The target is a DNA-binding transcriptional regulator of the MarR family from Nonomuraea, possibly a single domain of the protein. The site spanned a pair of strands and the helices and loops beside them, mixing tyrosines and arginines with small alanines and glycines.

Target sequence: METARLLTLAERQFTQRISTALTSVGGTVDQWRVLGLLADGQGHPMTQVAEHVILAAPTVTKIVDKLVSQGLVYRRVDDADRRRVLIYASARGKAALRRWETAVEGERARLEQEAGEDLAQLAEVLTRIVARLS

The starting design was a 63-residue helical minibinder: PNIEKLFKEVLKIFNKIIDNFDEAEKEFKKIKEKYKDVDDPEFKEELELLKEDAKEIKRRLGR

Predicted complex (target, then binder):
């Protein structure tokens, strides 16, 4: 099987497992990635959020709007530059993220048990490949 | 009291903290007094989280 197809299949399998785990605790992969960036407690403009999650701006806006409606994030005007709006995780959002990360870590541990040393070796090889192809 | 209603009231105050901090502080005091006898750990946690957000927003406002 061609290497590019194998990588695509593996990525879909890992993401599906992570997505299932997040759903059980009320989150999605996209929400988890956004809150993960915001966990430093600092404000981030929407452009930075979109770059972090590697999604188109309209899609990111929908994700952020959903998080706002759930009280997990909020927007505020940047105190240092009032032309900018920054996105922050709320305390409720940070609490949700902790629960989501526990679920993700649990699933990652199961994946490591199922895949054994092959997963660690794959990560080492992929790291070298990504560095070469940059 | 219905737990869903309590959480909706907390979320409402959270949104006021973002938009109108002084009004939100008044509403926070009211909900604390109104539900002072509610012994639900999840509700108590939500009030503490709301308090944390209020402190952070107050700090950003220079208060």
């Amino acid at each position: 099987m061609e290497t590019a197809r194998l990588l695509t299949l593996a990525e879909r399998q890992f993401t599906q497992r992570i997505s299932t785990a997040l759903t059980s605790v009320g989150g999605t992969v996209d929400q988890w990635r956004v809150l993960g960036l915001l966990a430093d407690g600092q404000g981030h403009p929407m452009t930075q959020v979109a770059e972090h999650v590697i999604l188109a701006a309209p899609t990111v806006t929908k994700i952020v709007d959903k998080l706002v409606s759930q009280g997990l994030v909020y927007r505020r005007v940047d105190d240092a530059d009032r032309r900018r709006v920054l996105i922050y995780a709320s305390a409720r959002g940070k609490a949700a993220l902790r629960r989501w990360e526990t679920a993700v870590e649990g699933e990652r541990a199961r994946l490591e048990q199922e895949a054994g040393e092959d997963l660690a070796q794959l990560a080492e090889v992929l790291t070298r490949i990504v560095a070469r192809l940059s | 009291p219905n737990i869903e209603k309590l959480f909706k009231e907390v979320l409402k105050i959270f949104n006021k903290i973002i938009d109108n901090f002084d009004e939100a502080e008044k509403e926070f005091k009211k909900i604390k007094e109104k539900y002072k006898d509610v012994d639900d750990p999840e509700f108590k946690e939500e009030l503490e989280l709301l308090k944390e957000d209020a402190k952070e927003i107050k700090r950003r406002l220079g208060r």

All structures here were predicted, and every change in binding came from a computational model's assessment of them, not from measurement.

At the start, binder F14 in helix 1, I18 in the following loop and I57 in helix 3 gathered around target Y74. Also in helix 3, L49, E52 and D53 lay against target A91, E46 formed a salt bridge with target R92, and R60 reached target G41 and Y88. Each mutant was made from, and compared with, the best design so far, called the working design. All substitutions were in the binder.

## Mutant 1: helix 1

L11→Y sent computed binding down. The leucine had only grazed target S69, Q70, G71 and R92, and with tyrosine the binder could not be placed reliably. The larger ring may have lacked room. The starting design was retained.

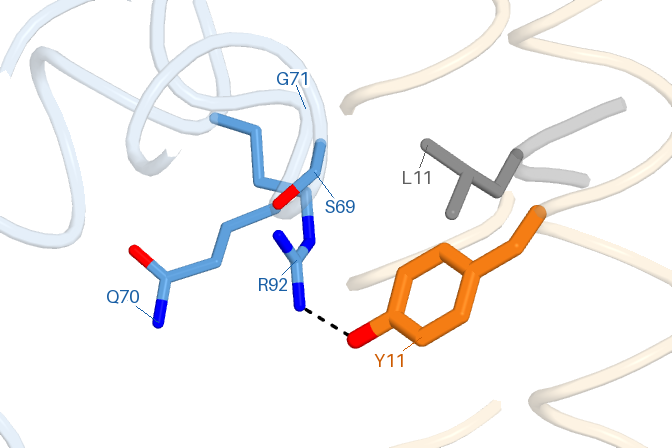
L11→Y beside target S69, Q70, G71 and R92, with the old side chain gray, the new one orange and target residues blue. These views use one predicted model apiece and draw its polar contacts as dashes; some don't hold up in repeat predictions, and the text doesn't count them.

## Mutant 2: the loop and helix 3

With I17→Y and L49→Y, computed binding went up. Neither residue at loop position 17 made steady contact, while Y49 covered the same target residues as leucine: A91, R92 and A95. Elsewhere, binder L11 met target G71, and both D19 and the I18 backbone engaged target R76, although F14 left target S90. A broad ring may suit the alanine patch, but neither substitution was tested alone. Both entered the working design.

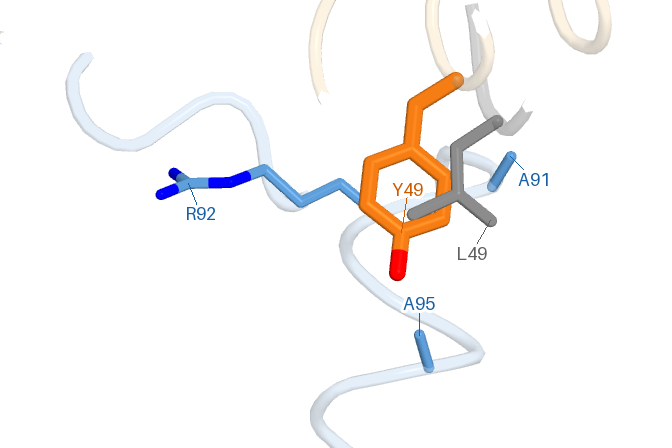
L49→Y with target A91, R92 and A95.

## Mutant 3: around target R92

Together, F7→W, E46→M and Y49→F left computed binding about the same. The new rings kept their predecessors' contacts, whereas methionine gave up the salt bridge to target R92. That bridge was either dispensable here or offset by the other changes. None was kept.

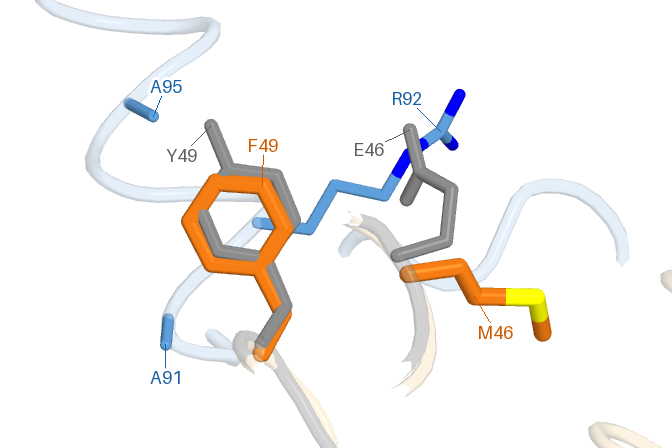
Y49→F and E46→M with target A91, R92 and A95.

## Mutant 4: position 52

E52→L was computed to be strongly unfavorable and was discarded. The glutamate had rested against target A91, and the mutant had no dependable placement. That small contact does not explain so large a loss, though a negative charge may help near this arginine-rich site.

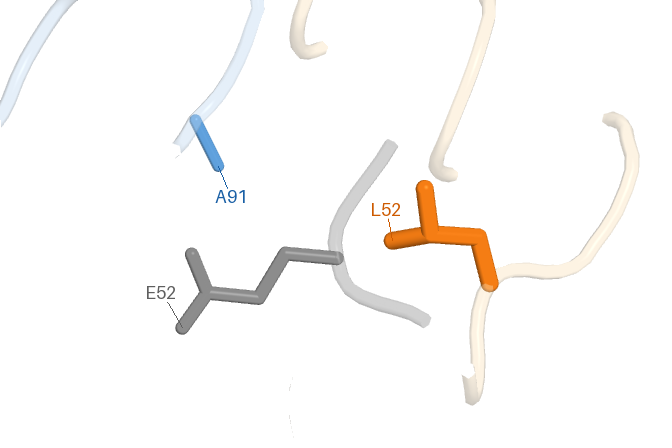
E52→L beside target A91, overlaid on the earlier design's pose.

## Mutant 5: a ring without its hydroxyl

Computed binding held roughly steady with Y49→F alone. Both rings lay across target A91, R92 and A95, suggesting that the hydroxyl added little. The working design kept tyrosine.

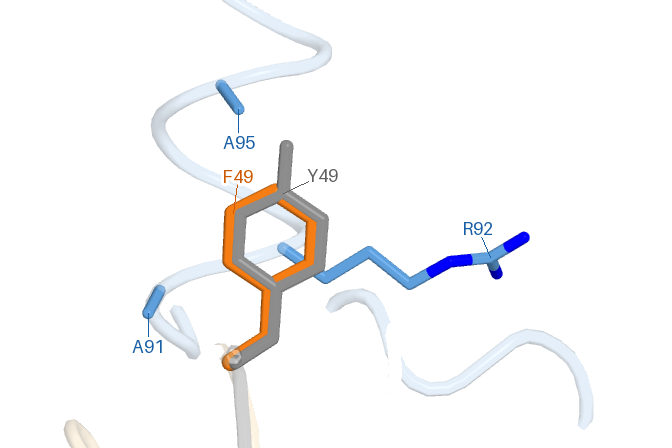
Y49→F with target A91, R92 and A95.

## Mutant 6: position 7

F7→Y made no appreciable difference to computed binding. Either ring leaned on target R92 from helix 1, as tryptophan had, consistent with the way aromatic faces often pair with arginine. Phenylalanine stayed.

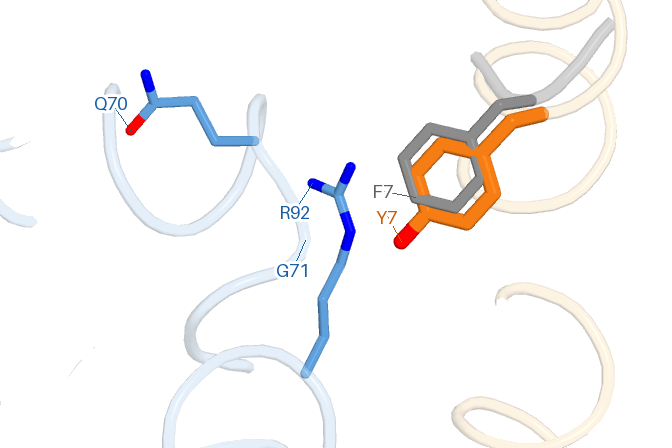
F7→Y with target Q70, G71 and R92.

## Mutant 7: facing the strand

Computed binding went down sharply with I18→D, D19→Q and I57→D. Both isoleucines had touched target Y74, and D19 had hydrogen-bonded to the backbone of target V77. No reliable pose remained, and the mutant was dropped. Putting charges in place of nonpolar packing was plausibly costly, but the three effects could not be separated.

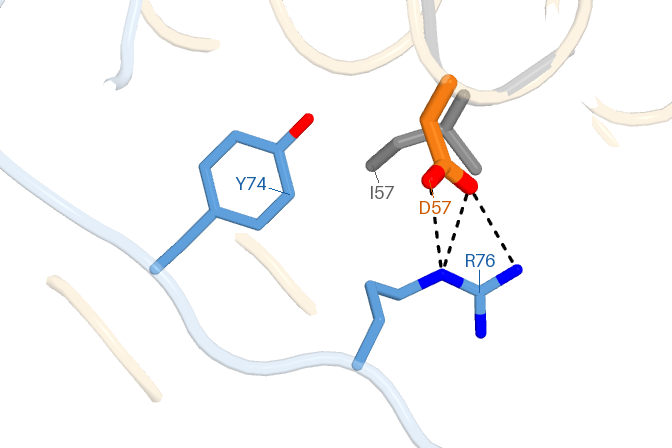
I57→D with target Y74 and R76.

## Mutant 8: position 14

F14→M was computed to be favorable and joined the working design. Phenylalanine had by now lost steady contact, whereas methionine reached target Y74, perhaps because its flexible chain fitted where a rigid ring could not. The binder loop also gained backbone hydrogen bonds, from Y17 to target R76 and from I18 to target V77. Some packing was lost, including that of I18 against target Y74.

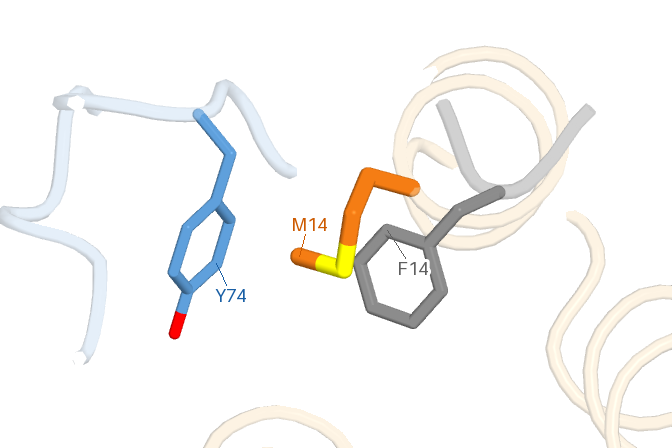
F14→M with target Y74.

## Mutant 9: neighbors in helix 3

The pair E56→M and I57→F drove computed binding far down and was set aside. Position 56 remained peripheral. F57 kept isoleucine's contacts with target Y74 and R76 and added Y88, but binder Y17 and I18 lost their backbone hydrogen bonds to target R76 and V77. Extra bulk may have displaced the loop, so that a local gain cost more elsewhere.

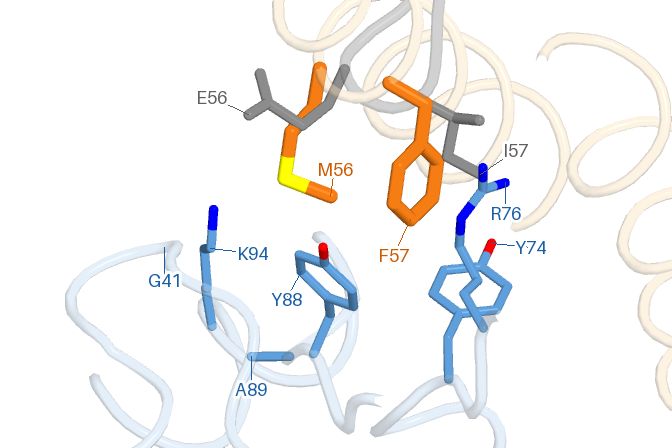
I57→F and E56→M with target G41, Y74, R76, Y88, A89 and K94.

## Mutant 10: smaller side chains

Combining Y49→I, E52→D and R60→A was computed to be very unfavorable. Y49 and E52 had both touched target A91, while R60 had hydrogen-bonded to target Y74 and the G41 backbone and lain against Y88. Shorter side chains may have fallen out of reach, but no trustworthy pose was available to show this. The working design was unchanged.

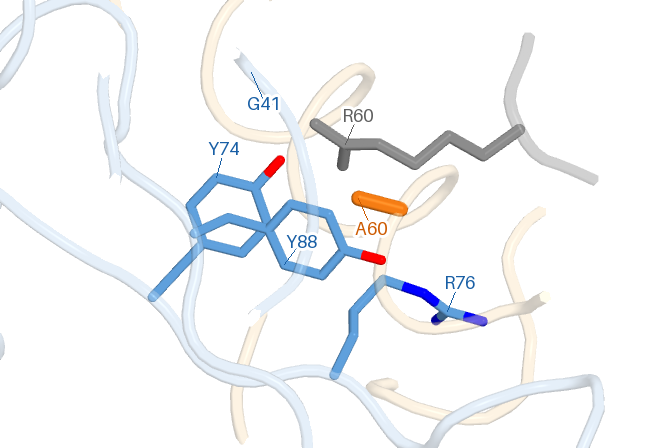
R60→A with target G41, Y74, R76 and Y88, overlaid on the earlier design's pose.

## Mutant 11: across the interface

F7→Y, I18→P and E46→N together brought computed binding up, and all were carried forward. The ring at position 7 traded target Q70 for R92 while staying against G71. N46 replaced the salt bridge to target R92 with a hydrogen bond. P18 kept the backbone hydrogen bond to target R76 but lost isoleucine's contacts with R75 and V77.

Binder L11, M14 and D19 gained contacts with target V68, R76 and R82, respectively, while R60 lost its bond to target G41. Proline may have stiffened the loop usefully, but no single substitution could be credited, and F7→Y alone had been neutral earlier.

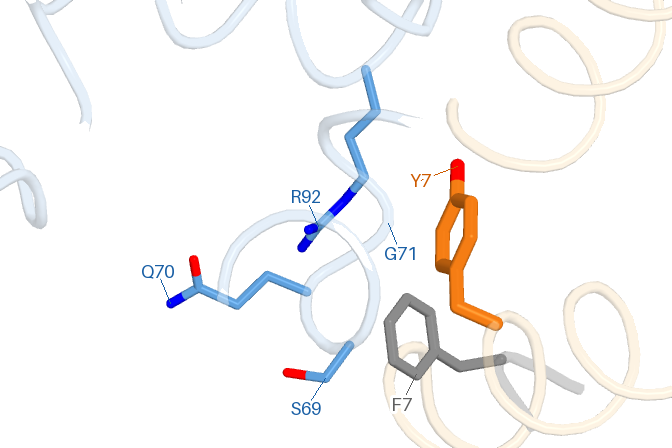
F7→Y with target S69, Q70, G71 and R92.

## Mutant 12: bulk and positive charge

Computed binding went down steeply with L11→F, Y49→R and I57→R, so none was adopted. L11 had met target V68, Y49 the patch around target R92, and I57 target Y74 and R76. The mutant could not be positioned with confidence. Repulsion between arginines was one possible cause, and crowding at position 11 another.

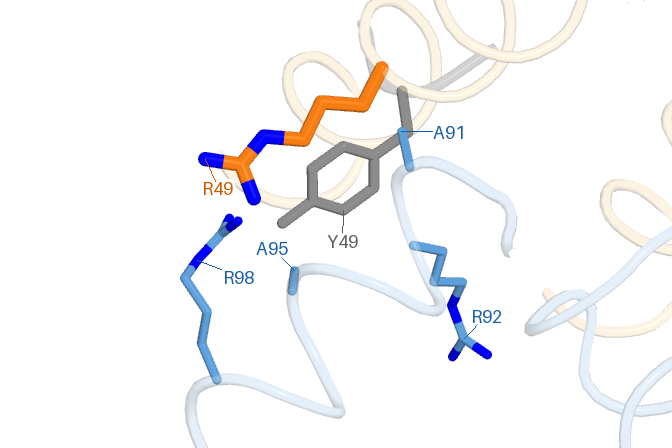
Y49→R with target A91, R92, A95 and R98, overlaid on the earlier design's pose.

## Mutant 13: two charged positions

D19→W with R60→T was computed to be highly unfavorable. Tryptophan found no steady partner to replace aspartate's salt bridge with target R82. Threonine hydrogen-bonded to target R76 but lacked arginine's contacts with Y74 and Y88. Either loss could have mattered, and both original residues stayed.

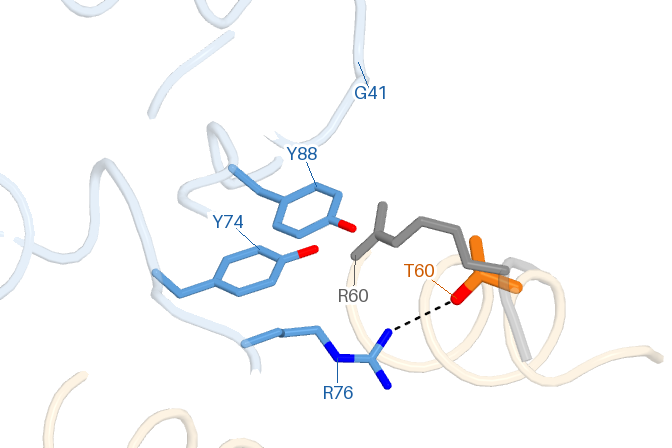
R60→T with target G41, Y74, R76 and Y88.

## Mutant 14: position 60

On its own, R60→L took computed binding down. Leucine merely brushed target G41 and Q42, giving up the hydrogen bond to Y74 and the packing against Y88. New contacts from binder V10 and D53 to target Y74 apparently did not compensate. Arginine was retained, its length and polar tip both seeming useful.

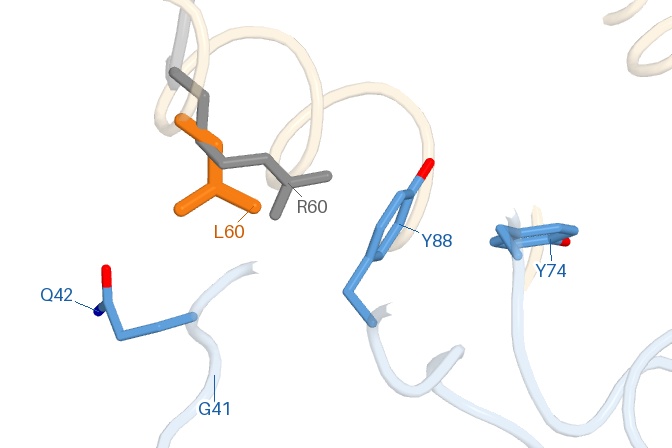
R60→L with target G41, Q42, Y74 and Y88.

## Mutant 15: all three helices

With Y7→I, F21→N and E52→L, computed binding went far down. Y7 had lain against target G71 and R92, F21 had skimmed target R76, and E52 had met target A91. The mutant lacked a reliable pose and was rejected. Because E52→L had been so costly alone, little could be inferred about its companions.

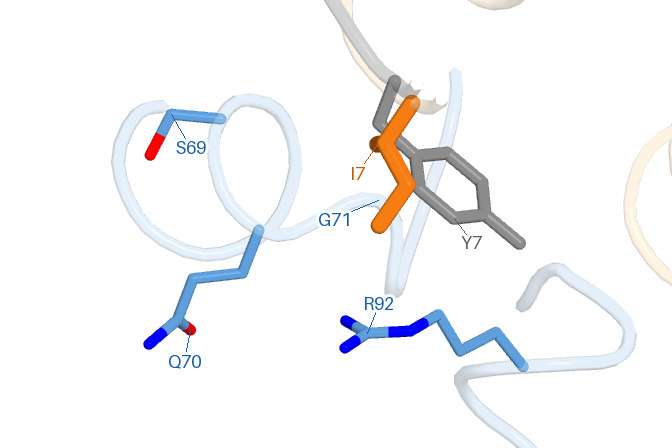
Y7→I with target S69, Q70, G71 and R92, overlaid on the earlier design's pose.

## Mutant 16: position 46

N46→M was computed to be unfavorable, and asparagine stayed. The hydrogen bond to target R92 vanished and the binder shifted. Its Y7 gained hydrogen bonds to the backbone of target Q70 and G71, but L11 left target V68 and M14 left target R76. The polar contact may have steadied this particular pose, though methionine's tolerance in mutant 3 suggested that the need depended on surrounding residues.

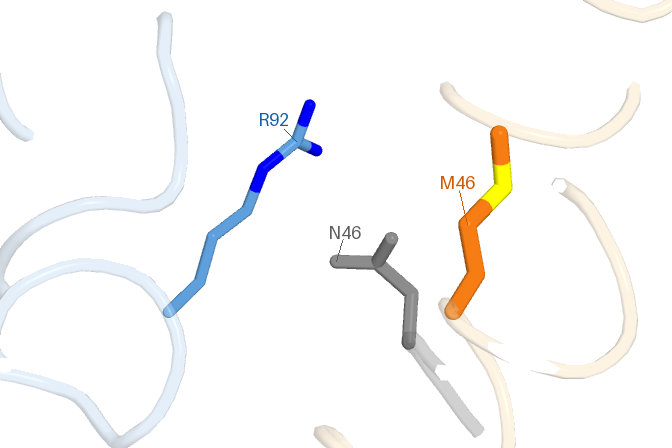
N46→M with target R92.

## Mutant 17: two aspartates

I3→D and E52→D sent computed binding down sharply and were not kept. I3 had made only glancing contact with target R92, and E52 had rested on target A91. No dependable placement emerged. Aspartate preserved the charge at 52, so length may matter too, but E52→D was never tested alone.

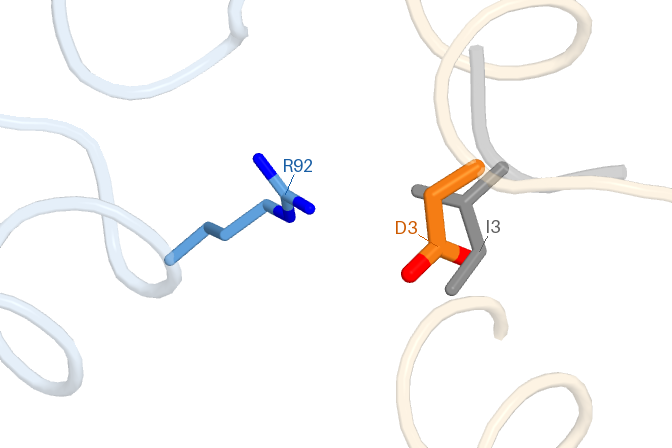
I3→D beside target R92, overlaid on the earlier design's pose.

## What the target wants

The best design was mutant 11, with computed binding far above the start and a confidently predicted interface. It carried F7→Y, F14→M, I17→Y, I18→P, E46→N and L49→Y.

Final sequence: PNIEKLYKEVLKIMNKYPDNFDEAEKEFKKIKEKYKDVDDPEFKENLEYLKEDAKEIKRRLGR

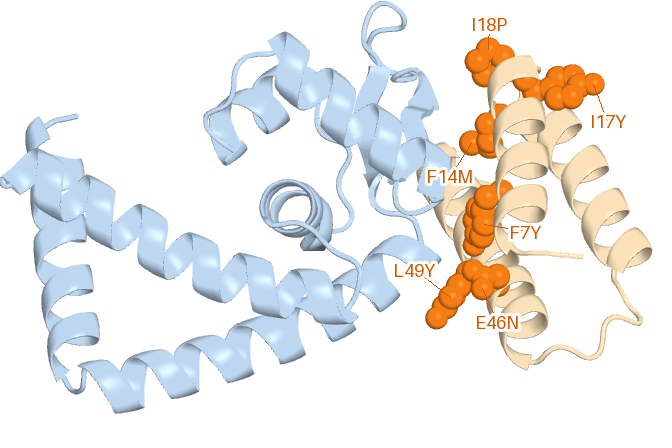
The whole final complex, with the target pale blue, the binder pale orange and side chains that differ from the start as orange spheres.

Around target Y74 and R76, the predictions favored moderately sized nonpolar side chains, binder M14 and I57, alongside a loop offering its backbone to target R76 and the acidic D19 to target R82. They also favored a long, hydrogen-bonding arginine at binder position 60, reaching target Y74 and Y88.

On the target helix bearing A91, R92 and A95, the favored arrangement had an aromatic ring at binder position 49, glutamate at 52, and D53 hydrogen-bonded to the target backbone, although D53 was never varied. An aromatic residue at 7 and, in the final setting, a polar one at 46 engaged target R92.

The predictions argued most directly against leucine at 52 or 60, tyrosine at 11, and methionine in place of N46. With less certainty, since the substitutions came in groups, they also discouraged charge or extra bulk at 57, arginine at 49 and a shorter acid at 52.